# Mutating a minibinder against YjiA

The starting design was an 85-residue minibinder against the CobW C-terminal domain of the Escherichia coli zinc chaperone YjiA. All structures and binding effects here were computed, not measured, and may be mistaken.

Target sequence: ISSIVVELDYPVDISEVSRVMENLLLESADKLLRYKGMLWIDGEPNRLLFQGVQRLYSADWDRPWGDEKPHSTMVFIGIQLPEEEIRAAFAG

Starting design: MKVVGYLPVSREILEEILSSKPKFVKAALEDENGNEVVDKIKFSEEPLEKNIKKVSILRSSDDEYRNYVLVYDEEEGKWVIYEED

A model of the two together, with the target as the first chain:
């Protein structure tokens, strides 16, 4: 069992996040156990929350950042996760 | 009813993600050709049998949600996706 935490201090494009998450599900569905994140999405005042279990996940818009400093935090828990690939996918 | 794919997850895993009552779920499905795709699924709020769920799926080949029925296959341990007439 391994755990990967990814933190980003810049906004990400929502289409790119969708592509990355879909590829991760297709390539690592049998290795992902649980994952979740809070994302700073470019052009959006609200943070995006996602959570997943194996090959299923959901996302919804949460409260706005307001006076809070925006940032992204994602946690992936699984078996022999491709850590370098996951980190590289979000590095821009 | 025509089979159009499969959702290879247990009842327990599906209920876990649904417990937060999400507006939609993204899922890695198997299509009728055996290819894995990721589609958006909206689950009906109507309480149905444990092994039957009404859903709408936005498939990659479509430009809108269409209605389907998920029926759990106890022997295979996965949901079978049927077209709704």

The binder's second strand paired with the target backbone, K26 with target Y57 and A28 with target R55. Its first helix lay across target Q51, V53, Q54 and L56, while V38 on its third strand met the target helix at E22 and L26. Binder E16, K23, K26 and E36 formed salt bridges with target R34, D60, E22 and R55, respectively.

## 1. V25I+V38K

V25I+V38K was predicted to bind far more weakly than the starting design. Binder V25 had rested against target L56, and V38 against target E22 and L26. The candidate could not be placed reliably, so its contacts offered no explanation.

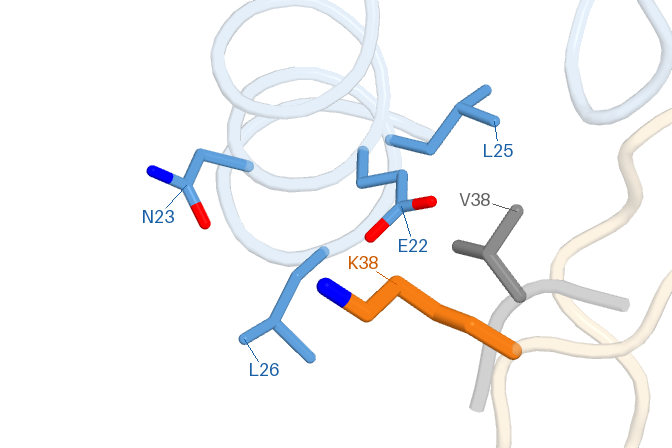
V38K near target E22, L25 and L26, with the old side chain gray, the new one orange and target residues blue. Dashes in these pictures mark polar contacts in a single prediction; the text follows the consensus of the predictions, so the two can differ.

## 2. I13T

I13T left predicted binding about the same and was not kept. In the first helix, isoleucine had touched target V53 and Q54. Threonine still met V53 and hydrogen-bonded to Q54, apparently an even trade.

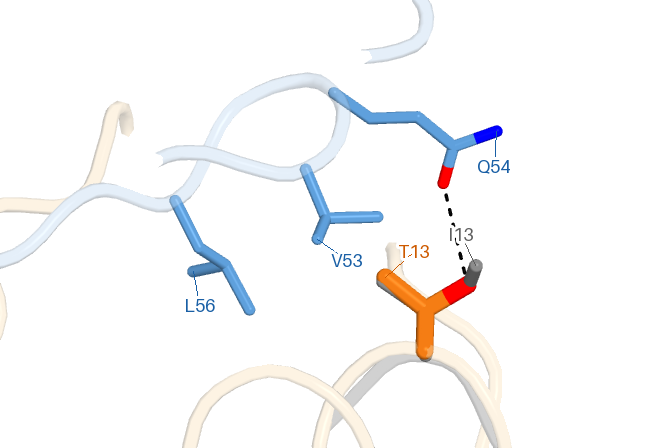
I13T beside target V53, Q54 and L56.

## 3. K26M

K26M was predicted to bind more tightly and became the current lead. Methionine gave up the salt bridge to target E22 but lay against that residue and Y57, preserving the backbone pairing. Binder V38 also reached target L25. A flexible, nonpolar chain probably suited this space between the target's helix and strand.

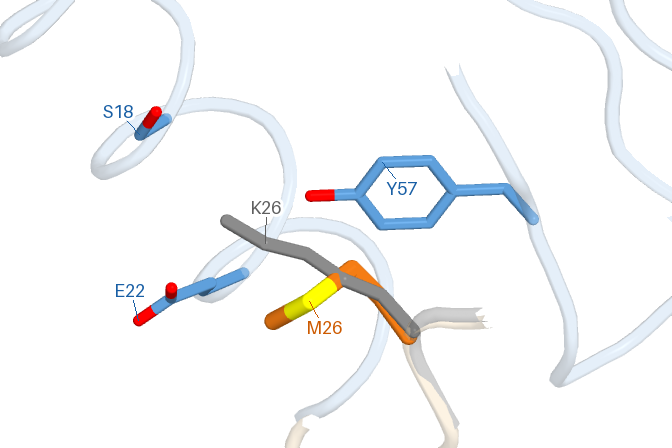
K26M among target S18, E22 and Y57.

## 4. I13T+I17Q+S20F

Slightly tighter binding was predicted for I13T+I17Q+S20F, and all three first-helix mutations were carried forward. Binder T13 added a hydrogen bond to target Q54. Where I17 had touched target Q51 and L56, glutamine kept the L56 contact and hydrogen-bonded to target S58 and the backbone of Q51 and V53. Binder F20 lay against target Q51, replacing serine's hydrogen bond. No single mutation could be credited.

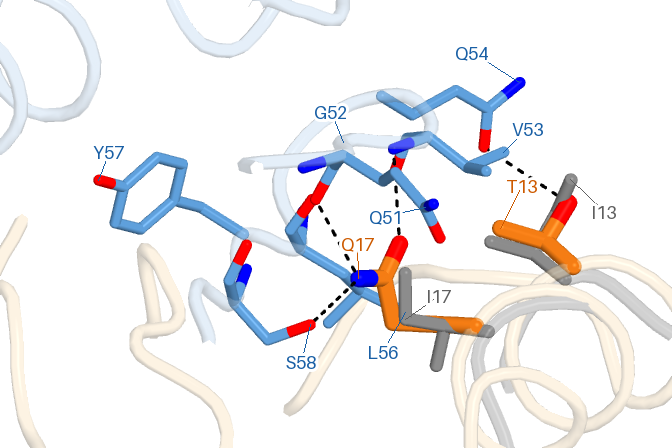
I17Q and I13T alongside target Q51, V53, Q54, L56 and S58.

## 5. M26F

With M26F, predicted binding was far weaker than for the current lead. The ring retained contact with target E22 and Y57 but lost L25, and binder T13 and E16 separated from target Q54 and V53. The rigid ring may have shifted the binder where methionine could bend to fit.

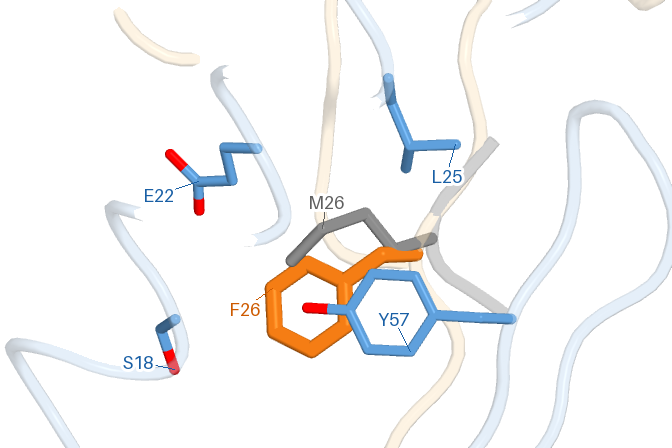
M26F among target S18, E22, L25 and Y57.

## 6. F20Q

The F20Q candidate was predicted to bind more weakly. Glutamine hardly reached target Q51, which phenylalanine had covered, and binder Q17 lost its hydrogen bonds to the target backbone, though it gained another to Q51. The ring may have helped seat this end of the helix.

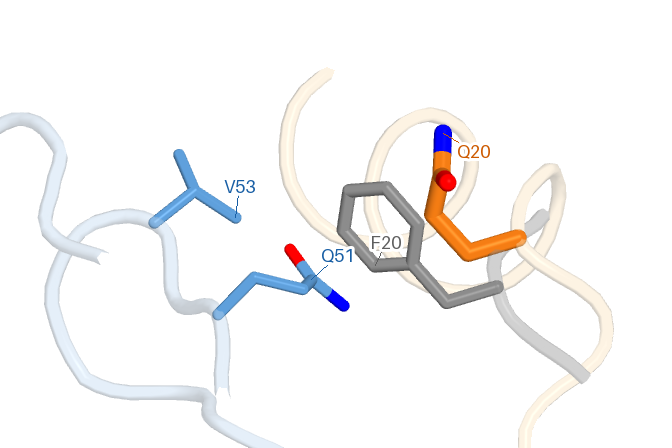
F20Q beside target Q51 and V53.

## 7. E16D+A28Y+V38I

Far weaker binding was predicted for E16D+A28Y+V38I. The shorter D16 kept the salt bridge to target R34 but lost V53, while binder I38 matched valine's contacts. Binder Y28 extended to target L26 and A29 but lost one of alanine's hydrogen bonds to R55. Binder M26 left the target helix, and E36 lost its salt bridge. Crowding by tyrosine was a plausible cause, though it was not tested alone.

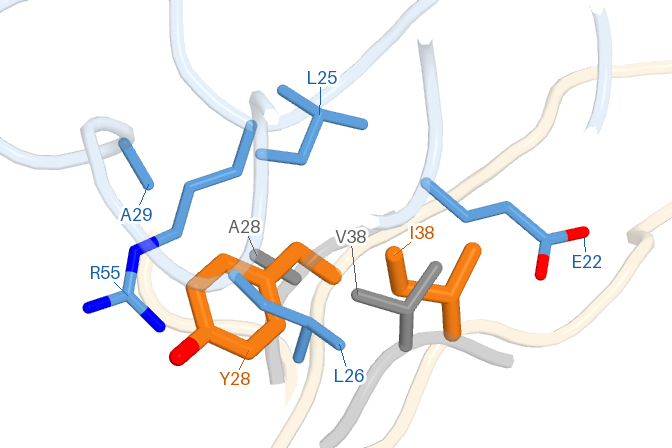
A28Y and V38I near target E22, L25, L26, A29 and R55.

## 8. F24V+A28L

F24V+A28L was predicted to bind far more weakly. On the second strand, F24 had only grazed target Y57 and S58, whereas A28 had touched target L25 and hydrogen-bonded to R55. Leucine may have been too large there, but the new placement was too uncertain to tell.

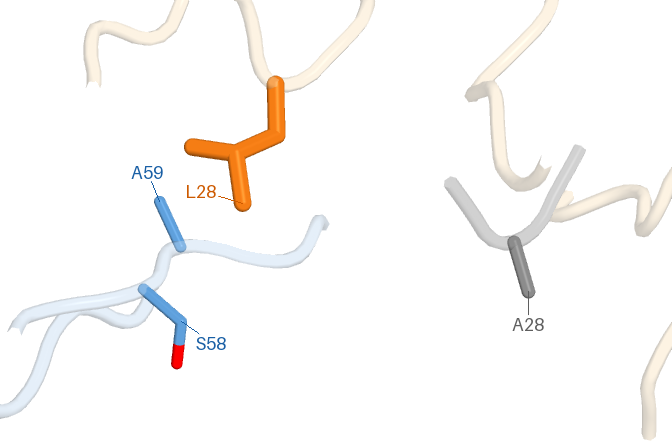
A28L near target S58 and A59, with the previous binder overlaid on the new pose.

## 9. Q17L

Predicted binding was essentially unchanged by Q17L, so the current lead kept glutamine. Leucine held the contact with target L56 but lost the hydrogen bonds, while binder K23, F24 and A28 gained contacts with target D60, A59 and R55. Either those bonds added little or the new contacts made up for them.

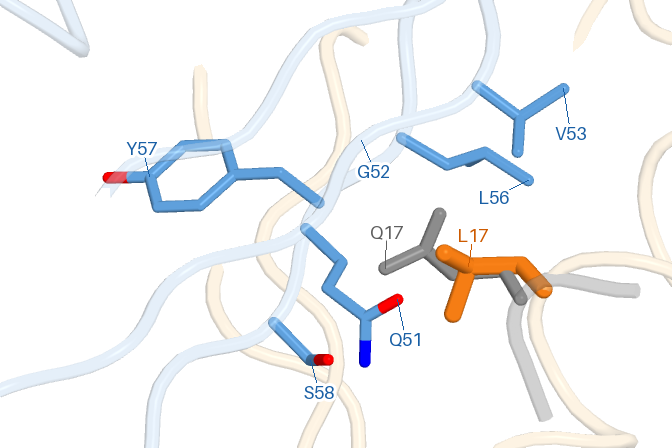
Q17L beside target Q51, V53, L56 and S58.

## 10. E36V+V37K

E36V+V37K weakened predicted binding. Valine at binder position 36 removed the third strand's salt bridge to target R55, and position 37 stayed at the fringe of target L26. Binder E30 took up a bridge to R55, but V9 lost target R55 and L56. The substitute bridge may not have been enough, though the two mutations' effects could not be separated.

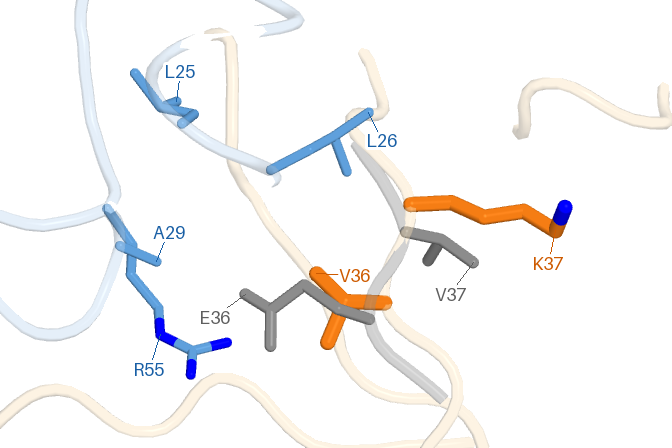
E36V and V37K near target L26 and R55.

## 11. T13S

T13S was predicted to bind more weakly. Serine kept the hydrogen bond to target Q54 but lost threonine's close fit against V53 and Q54. Since isoleucine had earlier matched threonine, nonpolar contact seemed to matter more here than the hydroxyl alone.

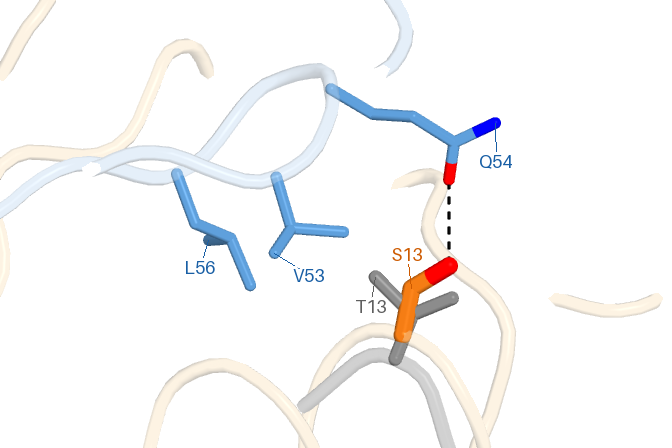
T13S beside target V53, Q54 and L56.

## 12. Q17W+V25S

Q17W+V25S was predicted to bind slightly more tightly and became the current lead. In place of glutamine's polar network, tryptophan spread over target V53, L56, Y57 and S58 and hydrogen-bonded to the L56 backbone. Binder S25 gave up valine's contact with target L56, while F24 extended the backbone pairing to target A59. The smaller serine may have made room for the ring.

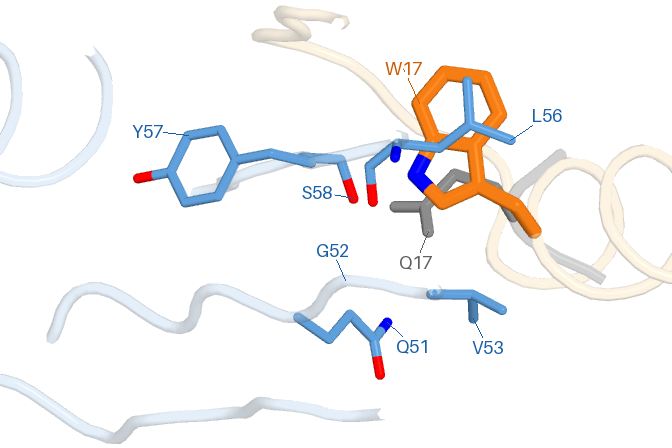
Q17W alongside target V53, L56, Y57 and S58.

## 13. W17Y

W17Y made little difference to predicted binding, and tryptophan stayed. Tyrosine covered the same target residues and hydrogen-bonded to the backbone of target Y57 instead of L56. Either aromatic side chain, each with a hydrogen-bond donor, seemed to serve.

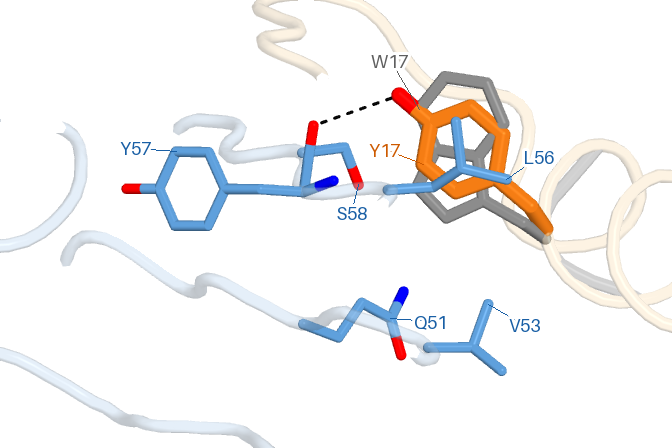
W17Y alongside target V53, L56, Y57 and S58.

## 14. W17L

Weaker binding was predicted for W17L. Leucine reached only target L56, losing the ring's wider coverage and its hydrogen bond. Leucine had matched glutamine when binder V25 was present, so the large ring may have mattered especially alongside S25.

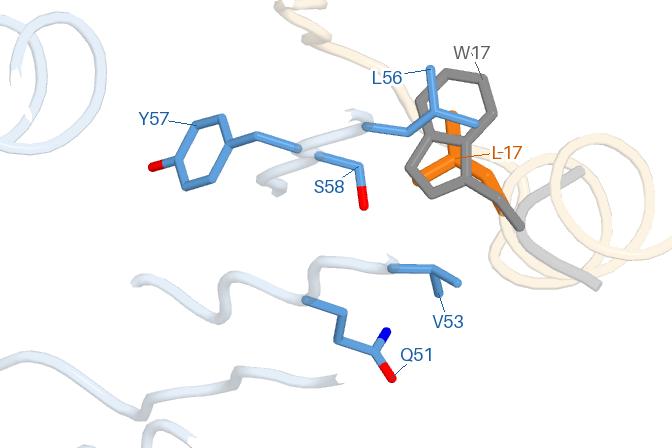
W17L alongside target V53, L56, Y57 and S58.

## The final design

The best design was candidate 12, carrying I13T+I17W+S20F+V25S+K26M. It was predicted to bind far more tightly than the start, with a confidently modelled interface.

Final sequence: MKVVGYLPVSRETLEEWLSFKPKFSMAALEDENGNEVVDKIKFSEEPLEKNIKKVSILRSSDDEYRNYVLVYDEEEGKWVIYEED

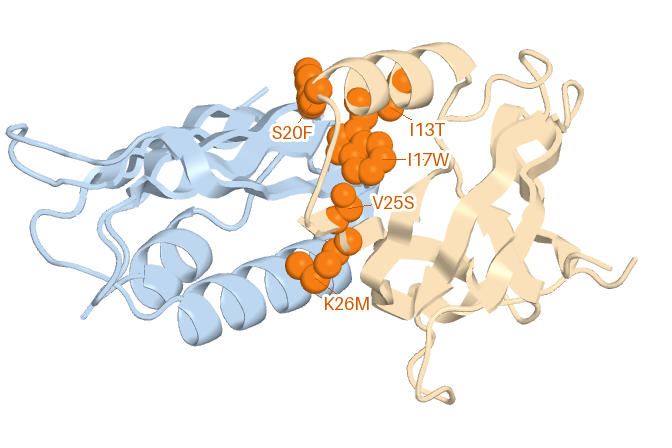
The final complex, with the target pale blue, the binder pale orange and the side chains changed from the start as orange spheres.

The predictions favored a binder strand paired through positions 24, 26 and 28 with the backbone of target A59, Y57 and R55. Flexible, nonpolar methionine suited position 26, where it met target M21, E22, L25 and Y57. On the binder helix, they favored threonine or isoleucine at 13, tryptophan or tyrosine at 17 alongside S25, and phenylalanine at 20, together covering much of target Q51 to S58. Binder E16 bridged to target R34, binder E30 and E36 to target R55, and binder V38 lay against the target helix.

The predictions disfavored phenylalanine at binder position 26, serine at 13, glutamine at 20, and leucine at 17 with S25. Bulk at 28, lysine at 38 and loss of the acid at 36 also looked best avoided, though each was seen only together with other mutations.